# Redesigning an antibody Fv against UniProt O27280

The target, taken from the protein with UniProt accession O27280: MDSMNVPEVLEIKRIVEESESVKTFIFSWDFRREVRPGQFVMVWDFRDEKPMSVSLIDPVRSEIGISIRRVGEFTDRVHGLSEGDLLGIRGPYGRGFELMGRDILLVGGGIGMAPLAALADEATARGMRVDALVAARTADELLFLDRLEAAGVNISTCTDDGSCGFKGFAHERLLTLEENHDMAAVCGPEPMMFQVMRILDERDVPAQLSLERYMKCAVGICGQCCLDDTGFRVCAEGPVFWSQELSRVREFGRYRRDPAGRRVPW

The starting Fv, numbered sequentially along each chain: VH: QVQLVQSGAEVKKPGSSVKVSCKASGGTFRSYAISWVRQAPGQGLEWMGRIIPRFGKARYAQKFQGRVTITADKSTSTAYMELSSLRSEDTAVYYCARDDQYEGYFDPWGQGTAVTVSS VL: DIQMTQSPSSLSASVGDRVTITCRASQSISSYLSWYQQKPGKAPKLLIYAASSLQSGVPSRFSGSGSGTDFTLTITSLQPEDFATYYCQQSYDTPLTFGQGTKVEIK

Modelled complex:
């Protein structure tokens, strides 16, 4: 119970190379601490601690996978680690995705596919039909395609440069897809999620979107992860929100805040 | 349907090297690995190492560390295994196989390359 | 290194027989276990992965079971094309290792 708020030092069992910039780190996990797709963990490299999405949830093998994109000093150090090396993990935290109906659409951009890959596994295990729109800047940055295919997911791809699949943005490709899903789950760059949300709202498709904000405590105390307008704490009331919760948040899709709290345009 | 096509049989003298190629056809490498596995006459299967061709990262069984070099050319969808300082015990059929990074099974396999080391 | 031990080394069976091959790991490998069929002069062919998952295109008479250290491949009704050598392989840790093989011969 209380160990969720203290990092547990875990050995890296396996590293999967997902792209040049993304690795999945697999750990043994005691599933007395339940994990849901869309929840996150705080990863501690003994210097700094950052929130990361869980991308693999395997209670049968007692394993979790955490996918990490190399974007700065912390993630550079973690990417330099090897199997057998140690990391601290606390959590999980936050509200995960809720599954409904029989047909689900996943829309993922870049590393945003990580929590959706975990959700795809759960949805297919329930016998749902899963369609995934996987987006990236280039073909080399498309994530989890082989894994999704093996799980029986129907994949559509889009790349900004047209190197794989539809040339263009995820929301442009979405306009050409079937409109018959019972729900959607969306995770990726916030501008992409905003545009996708608008289309799904027009189609009356219930949508859940996973947000990223700066986090310090991860338990709702420090307020660093709060959304403007509503005061929702991403680490406590999210990171997964329903589209109607986000429709009242003018910040969403318009700007972000740096660690000092300053507005920065997307 | 990915197929792995290997280079032809080779006869080598002790102390020399052999380099076997493995070309993917009907697909590209993407993010999966290519493993090399050998089988001496009448013997079982022995894993030698793997590479993730798109990223160029290779890993070797300790038994072969220092004698085996596994490389890949992304532009030609071809992996290579070079084994140096050959001995008669290295006489075997050498297979490449696509290696799933998550589950670690081998599918498909190349047709195999027979290497005979004799004086 | 993780050692994989198969049993039996060989067996004789008739068409229609139920055949069971076992594989034991020297330490727990969870369900990171695959089974292969190999015919003389041919590359191995994947039958089962993740201990019990049937590969696409493999007949349903093949099945796998087990976890931890003890695993079983079962052929419920042996067919003429099933006479071959069978190998297990662990993928829990490197080096990836195979069992020594089980030859299934016609009686």
């Amino acid at each position: 119970m209380d160990s969720m708020n203290v990092p547990e030092v875990l050995e890296i069992k396996r590293i999967v190379e997902e792209s040049e910039s993304v690795k999945t780190f697999i750990f043994s996990w005691d599933f007395r601490r339940e994990v849901r797709p869309g929840q996150f963990v705080m990863v501690w490299d003994f210097r700094d601690e950052k929130p990361m999405s869980v991308s693999l949830i395997d209670p049968v093998r007692s394993e979790i996978g955490i996918s990490i994109r190399r974007v700065g000093e912390f993630t550079d150090r973690v990417h330099g680690l090897s199997e057998g090396d140690l990391l601290g993990i606390r959590g999980p935290y936050g509200r995960g995705f809720e599954l409904m109906g029989r047909d689900i659409l996943l829309v993922g951009g870049g590393i945003g596919m990580a929590p959706l890959a975990a959700l795809a596994d759960e949805a297919t295990a329930r016998g749902m039909r899963v369609d995934a729109l996987v987006a990236a800047r280039t073909a080399d940055e498309l994530l989890f395609l082989d894994r999704l295919e093996a799980a029986g997911v129907n994949i559509s791809t889009c790349t900004d440069d047209g190197s794989c699949g539809f040339k263009g943005f995820a929301h442009e490709r979405l306009l050409t897809l079937e409109e018959n899903h019972d729900m959607a789950a969306v995770c990726g760059p916030e501008p992409m999620m905003f545009q996708v949300m608008r289309i799904l709202d027009e189609r009356d498709v219930p949508a859940q979107l996973s947000l990223e904000r700066y986090m310090k405590c991860a338990v709702g105390i420090c307020g660093q992860c709060c959304l403007d307008d509503t005061g929702f704490r991403v680490c406590a009331e999210g990171p997964v929100f329903w589209s109607q919760e986000l429709s009242r948040v003018r910040e969403f899709g318009r700007y972000r805040r740096d660690p000092a709290g300053r507005r920065v345009p997307w | 349907q990915v197929q792995l096509v290997q280079s032809g049989a080779e006869v080598k003298k002790p102390g020399s090297s052999v380099k076997v190629s493995c070309k993917a056809s009907g697909g590209t490498f993407r993010s999966y690995a290519i493993s090399w596995v050998r089988q001496a006459p009448g013997q079982g299967l022995e894993w030698m190492g793997r590479i993730i061709p798109r990223f160029g990262k290779a890993r070797y069984a300790q038994k072969f560390q220092g004698r085996v070099t596994i490389t890949a050319d992304k532009s030609t969808s071809t992996a290579y295994m070079e084994l140096s300082s050959l001995r008669s015990e290295d006489t075997a059929v050498y297979y490449c196989a696509r290696d799933d990074q998550y589950e670690g099974y081998f599918d498909p396999w190349g047709q195999g390359t027979a290497v005979t080391v004799s004086s | 290194d993780i050692q994989m031990t198969q049993s039996p080394s060989s067996l004789s069976a008739s068409v229609g027989d139920r055949v069971t091959i076992t594989c034991r790991a020297s330490q727990s490998i969870s369900s990171y276990l695959s089974w292969y069929q190999q015919k003389p002069g041919k590359a191995p062919k994947l039958l089962i992965y993740a201990a019990s998952s049937l590969q696409s295109g493999v007949p349903s008479r093949f099945s796998g079971s087990g976890s931890g250290t003890d695993f079983t491949l079962t052929i419920t009704s042996l067919q003429p094309e099933d006479f071959a050598t069978y190998y297990c392989q662990q993928s829990y840790d490197t080096p990836l290792t195979f069992g020594q093989g089980t030859k299934v011969e016609i009686k």

Every structure and binding outcome here came from computation, not from experiment.

Trial 1. For heavy-chain p.Phe55Trp/p.Arg59Asn with light-chain p.Leu96Arg, predicted binding was essentially unaffected. Heavy-chain Phe55, in CDR-H2, had rested against target Glu17, Ser19 and Glu20, whereas the larger tryptophan lay against Glu17 and Lys23. Neutral heavy-chain Asn59 gave up the arginine's salt bridge to target Glu83, and heavy-chain Arg30 lost its own to target Asp146. In CDR-L3, light-chain Arg96 put a positive charge near the similarly charged target Arg14. These changes showed no clear net cost, and the starting design remained the baseline.

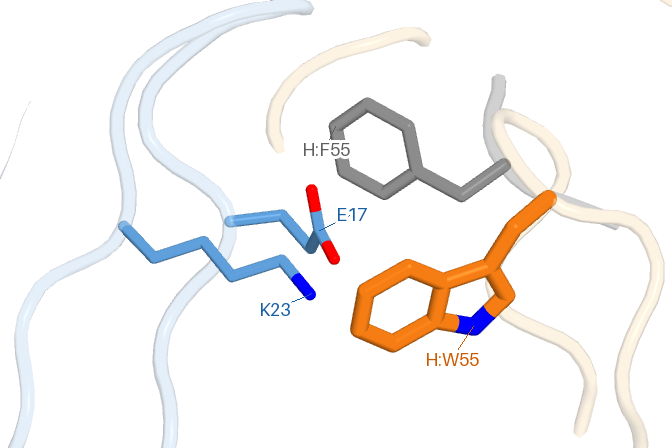
Heavy-chain p.Phe55Trp beside target Glu17 and Lys23, with the old binder laid onto the new pose, the old side chain in gray, the new one in orange and target residues in blue. Here and below, any dashes link polar atoms that lie close in one sampled model; the description keeps to bonds found in a majority of the models.

Trial 2. Binding with heavy-chain p.Thr28Ile/p.Arg59Asn and light-chain p.Leu96Arg was predicted to worsen sharply. In CDR-H1, heavy-chain Thr28 had made no lasting contact, while isoleucine reached target Leu145 and Cys164. Heavy-chain Arg30 moved its salt bridge from target Asp146 to Asp140, and heavy-chain Arg54 exchanged its Asp140 salt bridge for a hydrogen bond to the target's Glu18 backbone. The new hydrophobic contact may have drawn the loop out of a more favorable arrangement, although the isoleucine was not tested alone. None of the swaps was kept.

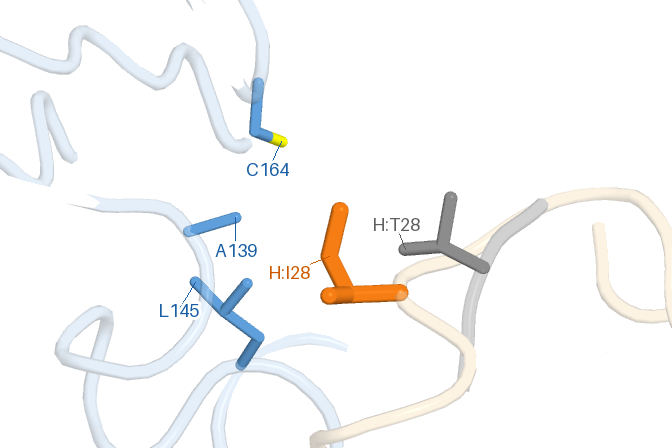
Heavy-chain p.Thr28Ile with target Ala139, Leu145 and Cys164, the old binder overlaid on the new pose.

Trial 3. With heavy-chain p.Lys57Tyr/p.Gln101Arg and light-chain p.Tyr32Asp installed, the Fv was predicted to be a far inferior binder. All the replaced residues had been working at the interface. Heavy-chain Lys57 had formed a salt bridge with target Glu17, heavy-chain Gln101 had hydrogen-bonded to that residue's backbone, and light-chain Tyr32 had lain against target Arg14, Arg61 and Glu63. The variant could not be placed reliably on the target, so its contacts were unknown and no single swap could be blamed. The baseline stood.

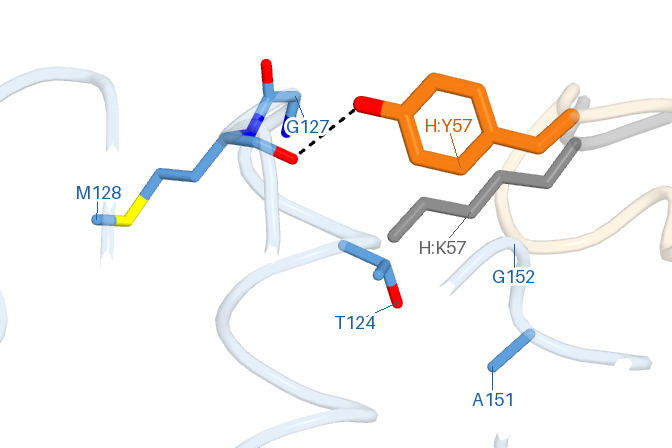
Heavy-chain p.Lys57Tyr with target Thr124, Gly127, Met128, Ala151 and Gly152, the old binder overlaid on the new pose.

Trial 4. The modelled complex bearing heavy-chain p.Ala33Tyr/p.Arg59Asn and light-chain p.Leu96Arg was likely much looser than the baseline's. Neither alanine nor tyrosine at heavy-chain position 33 held a contact with the target. Heavy-chain Arg54 again left its salt bridge with target Asp140 and bonded to the Glu18 backbone, while heavy-chain Tyr102 gained contacts with target Arg14 and Leu56. These shifts did not explain so large a loss, though the bulky new ring may have crowded neighboring loops. The swaps were dropped.

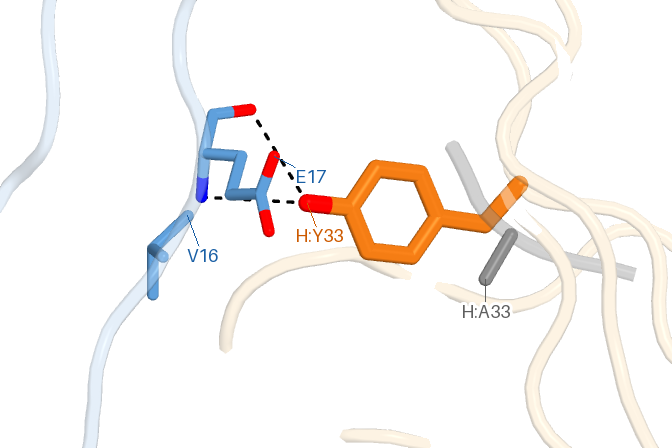
Heavy-chain p.Ala33Tyr with target Val16 and Glu17.

Trial 5. For heavy-chain p.Arg59Asn with light-chain p.Thr94Tyr/p.Leu96Arg, computed binding was about the same. None of the new side chains engaged the target consistently. The backbone of heavy-chain Tyr102 gained a hydrogen bond to target Arg14, while light-chain Tyr92 came away from target Lys13. As in trial 1, the salt bridge from heavy-chain Arg59 to target Glu83 disappeared without an evident penalty, suggesting that it was dispensable. The baseline did not change.

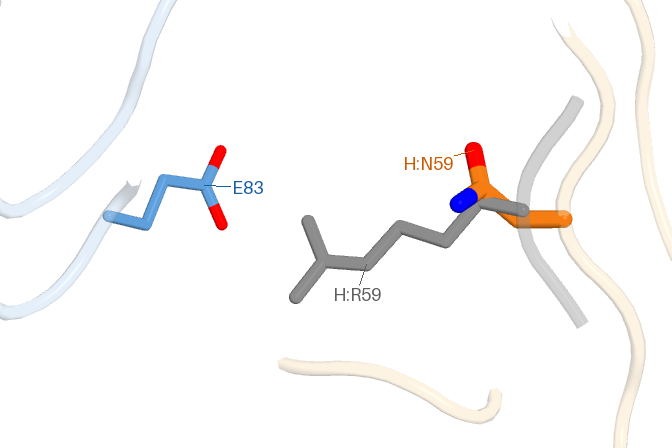
Heavy-chain p.Arg59Asn with target Glu83.

Trial 6. Binding with heavy-chain p.Phe55Leu/p.Arg59Asn and light-chain p.Leu96Arg was predicted to improve. Heavy-chain Leu55 touched the same target residues as phenylalanine had: Glu17, Ser19 and Glu20. Trial 1 had differed only in carrying tryptophan here, so leucine was the better fit, perhaps because this polar, acidic stretch offered little to a large aromatic ring. Heavy-chain Arg54 traded its salt bridge with target Asp140 for a hydrogen bond to the Glu18 backbone, but it had also done so in trials 2 and 4, so that trade alone could not explain the gain. All three swaps entered the baseline.

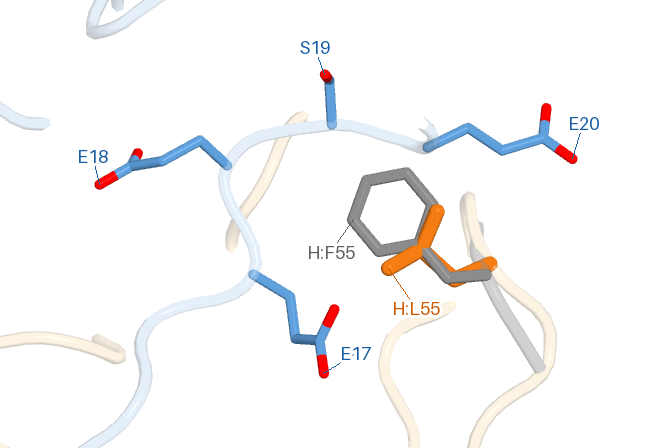
Heavy-chain p.Phe55Leu with target Glu17, Glu18, Ser19 and Glu20.

Trial 7. With heavy-chain p.Leu55Phe and light-chain p.Arg96Gln in place, the Fv was expected to be an inferior binder. The restored phenylalanine covered the same target residues as leucine, and heavy-chain Arg54 returned from the target's Glu18 backbone to its Asp140 salt bridge. Glutamine removed the positive charge near target Arg14, but light-chain Tyr32 also stopped leaning on that arginine. Any relief of repulsion was apparently outweighed, and the baseline was retained.

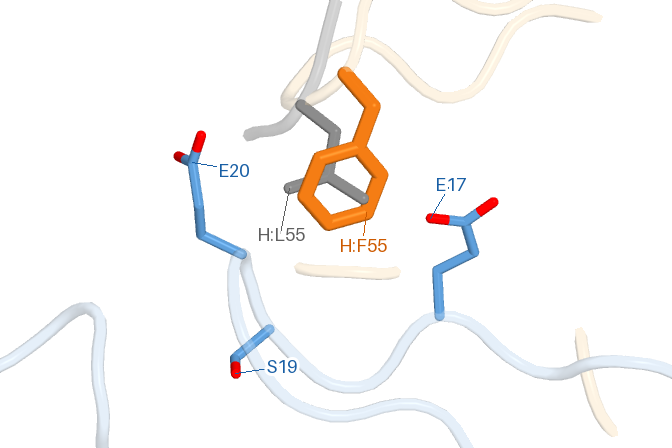
Heavy-chain p.Leu55Phe with target Glu17, Ser19 and Glu20.

Trial 8. The complex carrying heavy-chain p.Leu55Phe and light-chain p.Ala50Glu was modelled as looser than the baseline's. In CDR-L2, light-chain Ala50 had only grazed target Arg61. Glutamate settled against it but formed no salt bridge, despite the opposite charges. Heavy-chain Arg54 once more left the target's Glu18 backbone and paired with Asp140. Phenylalanine was the swap shared with trial 7, making it the likelier cause, though it was not isolated. Neither swap was carried forward.

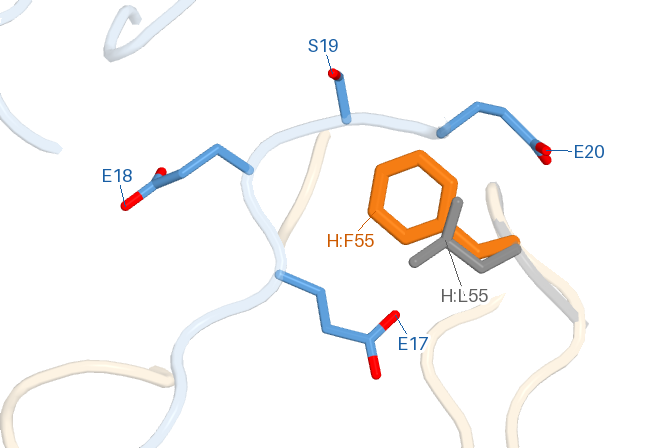
Heavy-chain p.Leu55Phe with target Glu17, Glu18, Ser19 and Glu20.

Trial 9. In the case of light-chain p.Ser30Asn/p.Ser31Asn, predicted binding improved slightly. Both CDR-L1 positions faced target Arg61. Light-chain Ser30 had hardly reached it, whereas Asn30 lay against it and hydrogen-bonded to its backbone. Light-chain Asn31 kept a side-chain hydrogen bond to that arginine and added close packing, although the bond from the serine's backbone was lost. The longer amide side chains probably fitted around the arginine more snugly while remaining polar. Both swaps joined the baseline.

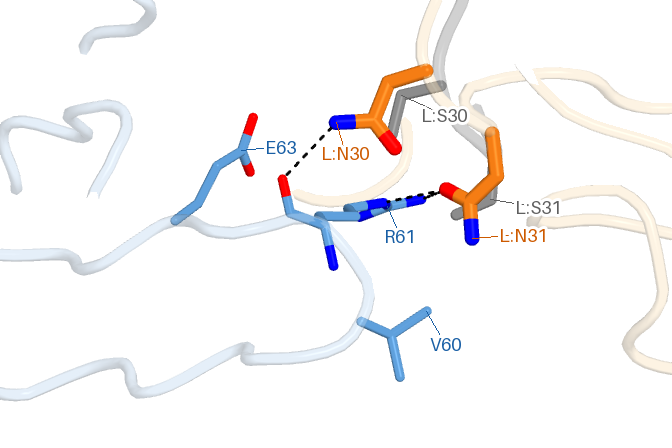
Light-chain p.Ser30Asn/p.Ser31Asn with target Val60, Arg61 and Glu63.

Trial 10. Computed binding with heavy-chain p.Gly104Glu and light-chain p.Asn30Phe worsened greatly. The new CDR-H3 glutamate touched target Arg14 and Arg61 and formed a salt bridge with Arg14, where glycine had made no lasting contact. However, light-chain Phe30 lay against target Lys13, abandoning the asparagine's hold on target Arg61. That arginine also lost its salt bridge with heavy-chain Glu103 and its hydrogen bond with light-chain Asn31, while heavy-chain Tyr102 lost its bond to target Arg147. The damage to this network seemed to outweigh the new salt bridge and fresh hydrogen bonds elsewhere. Either swap could have been responsible, and both were discarded.

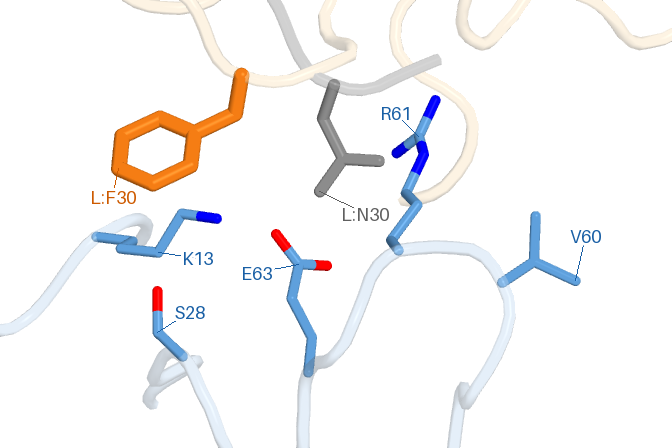
Light-chain p.Asn30Phe with target Lys13, Ser28, Val60, Arg61 and Glu63.

Trial 11. With heavy-chain p.Ala33Gly installed, the Fv was predicted to be a roughly equivalent binder. Neither residue engaged the target. Elsewhere, heavy-chain Tyr102 gained a hydrogen bond to target Thr24, and light-chain Asp93 came near the similarly charged target Glu83. Read alongside trial 4, this suggested that the position tolerated losing a methyl group more readily than gaining a ring. The baseline kept its alanine.

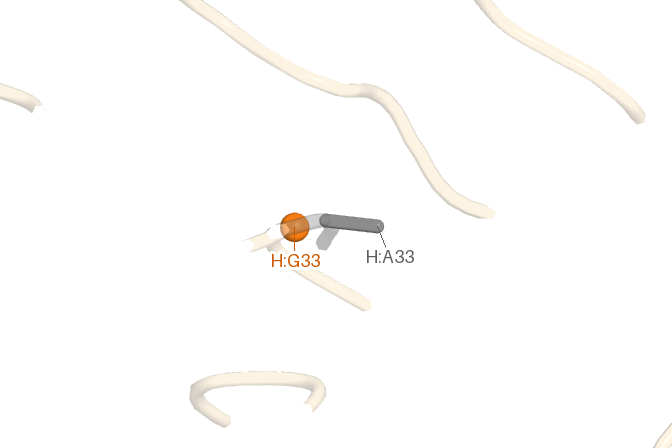
Heavy-chain p.Ala33Gly, with no target residue near enough to be drawn.

Trial 12. The complex bearing heavy-chain p.Ser31Thr/p.Leu55Thr was predicted to be tighter than the baseline's. In CDR-H1, heavy-chain Thr31 preserved the serine's backbone and side-chain hydrogen bonds to target Asp146 and added contact with target Glu18, plausibly through its extra methyl group. Heavy-chain Thr55 touched only target Ser19, releasing Glu17 and Glu20. A small polar side chain may have suited that acidic surface better than a hydrophobic one. The gain came despite light-chain Asp93 approaching target Glu83, and it could not be divided between the swaps. Both were kept.

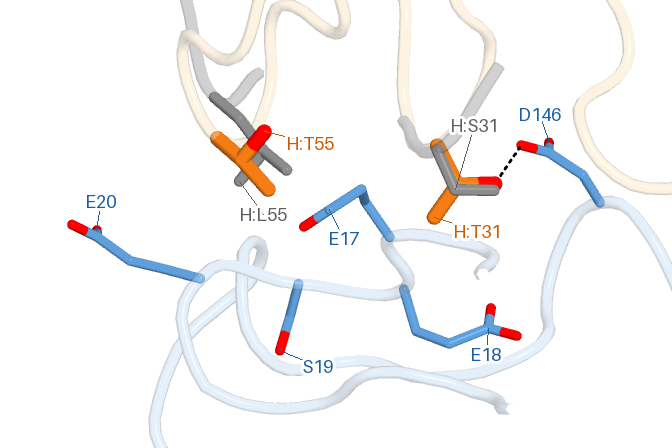
Heavy-chain p.Ser31Thr/p.Leu55Thr with target Glu17, Glu18, Ser19, Glu20 and Asp146.

Trial 13. For heavy-chain p.Thr55Phe with light-chain p.Asn30Ser/p.Asn31Ser, predicted binding suffered. The serines gave up the close packing around target Arg61, and phenylalanine spread back across target Glu17, Ser19 and Glu20. Heavy-chain Arg54 regained its salt bridge with target Asp140 but lost contact with Ser19 and its hydrogen bonds to the Glu18 and Leu142 backbones. The ring may have kept its neighbor from settling against the target, though the light-chain reversals probably contributed too. The baseline stayed as it was.

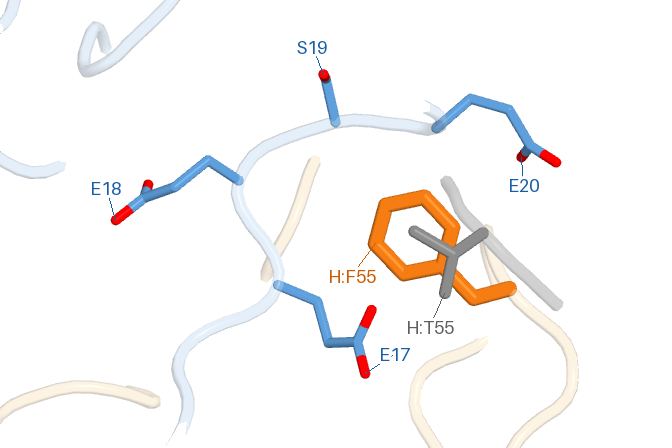
Heavy-chain p.Thr55Phe with target Glu17, Glu18, Ser19 and Glu20.

Trial 14. Binding with heavy-chain p.Arg54Lys was predicted to worsen slightly. Arginine had hydrogen-bonded to the backbones of target Glu18, Ala139, Asp140 and Leu142. Lysine retained the bonds to Asp140 and Leu142 but lost the others, and heavy-chain Lys57 no longer rested against target Glu17. Because the charge was conserved, the difference probably reflected arginine's broad guanidinium group, which can span more backbone carbonyls than lysine's amine. Arginine stayed.

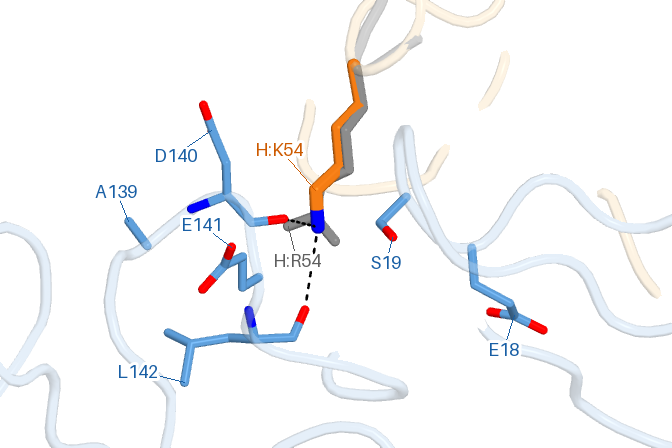
Heavy-chain p.Arg54Lys with target Glu18, Ser19, Ala139, Asp140, Glu141 and Leu142.

Trial 15. With heavy-chain p.Tyr102Leu and light-chain p.Arg96Ser installed, the Fv was expected to be a weaker binder. The CDR-H3 tyrosine had lain against target Val16, Glu18, Ile26, Leu56 and Arg147, hydrogen-bonding to Glu18 and Arg147. Leucine, shorter and lacking a hydroxyl, reached only Val16 and Leu56. Heavy-chain Arg30 also lost its salt bridges with target Asp146 and Glu149. Serine removed the positive charge beside target Arg14, and light-chain Tyr92 gained hydrogen bonds to target Lys13 and Arg14, but these did not compensate. Losing the tyrosine was the likelier cause, and neither swap was kept.

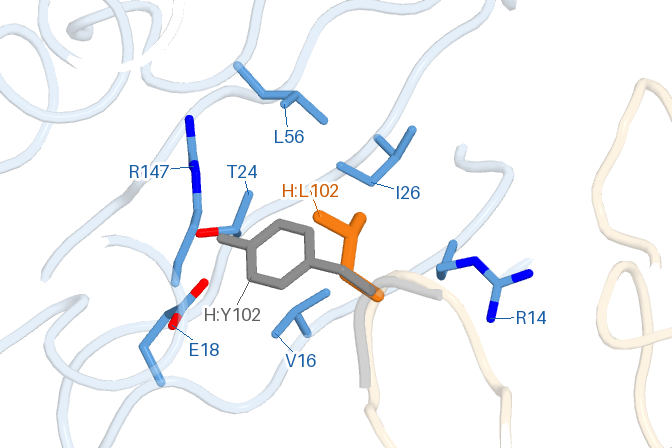
Heavy-chain p.Tyr102Leu with target Arg14, Val16, Glu18, Thr24, Ile26, Leu56 and Arg147.

The best design overall came from trial 12. Relative to the start, it carried heavy-chain p.Ser31Thr/p.Phe55Thr/p.Arg59Asn and light-chain p.Ser30Asn/p.Ser31Asn/p.Leu96Arg. Its predicted binding was far better than the starting design's, and its interface was modelled with confidence.

The final Fv: VH: QVQLVQSGAEVKKPGSSVKVSCKASGGTFRTYAISWVRQAPGQGLEWMGRIIPRTGKANYAQKFQGRVTITADKSTSTAYMELSSLRSEDTAVYYCARDDQYEGYFDPWGQGTAVTVSS VL: DIQMTQSPSSLSASVGDRVTITCRASQSINNYLSWYQQKPGKAPKLLIYAASSLQSGVPSRFSGSGSGTDFTLTITSLQPEDFATYYCQQSYDTPRTFGQGTKVEIK

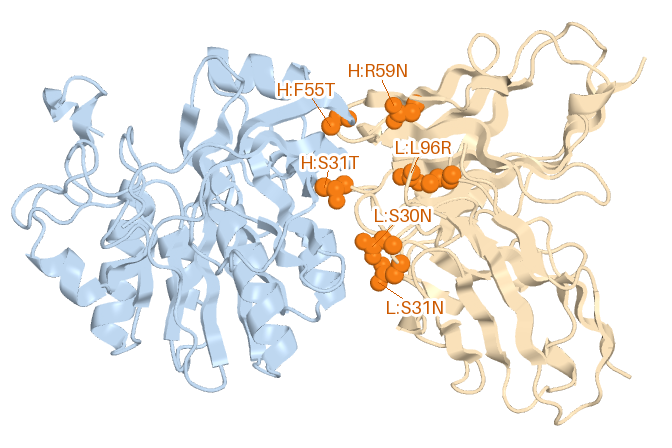
The whole final complex, with the target in pale blue, the binder in pale orange and the side chains that differ from the start as orange spheres.

The predictions favored a binder that met this highly charged surface with well-placed polar groups. On the heavy chain, that meant tyrosine at 102, with a ring for target Val16, Ile26 and Leu56 and a hydroxyl for Glu18 and Arg147. It also meant arginine at 54 to reach the target backbone at Glu18 and around Asp140, beside a smaller, nonaromatic residue such as threonine at 55. Heavy-chain Arg30 and Thr31 held target Asp146, while heavy-chain Lys57 and Gln101 held target Glu17. Target Arg61 was best served by the negative charge of heavy-chain Glu103, the amides of light-chain Asn30 and Asn31, and the ring of light-chain Tyr32.

The predictions disfavored designs with an aromatic ring at heavy-chain 55 or light-chain 30, a large hydrophobic residue at heavy-chain 28 or 33, or glutamate at heavy-chain 104, although each was tested alongside other swaps. Gaining a salt bridge or removing a like-charge pairing was no guarantee of better predicted binding. Preserving the contacts around heavy-chain Arg54, heavy-chain Tyr102 and target Arg61 appeared to matter more.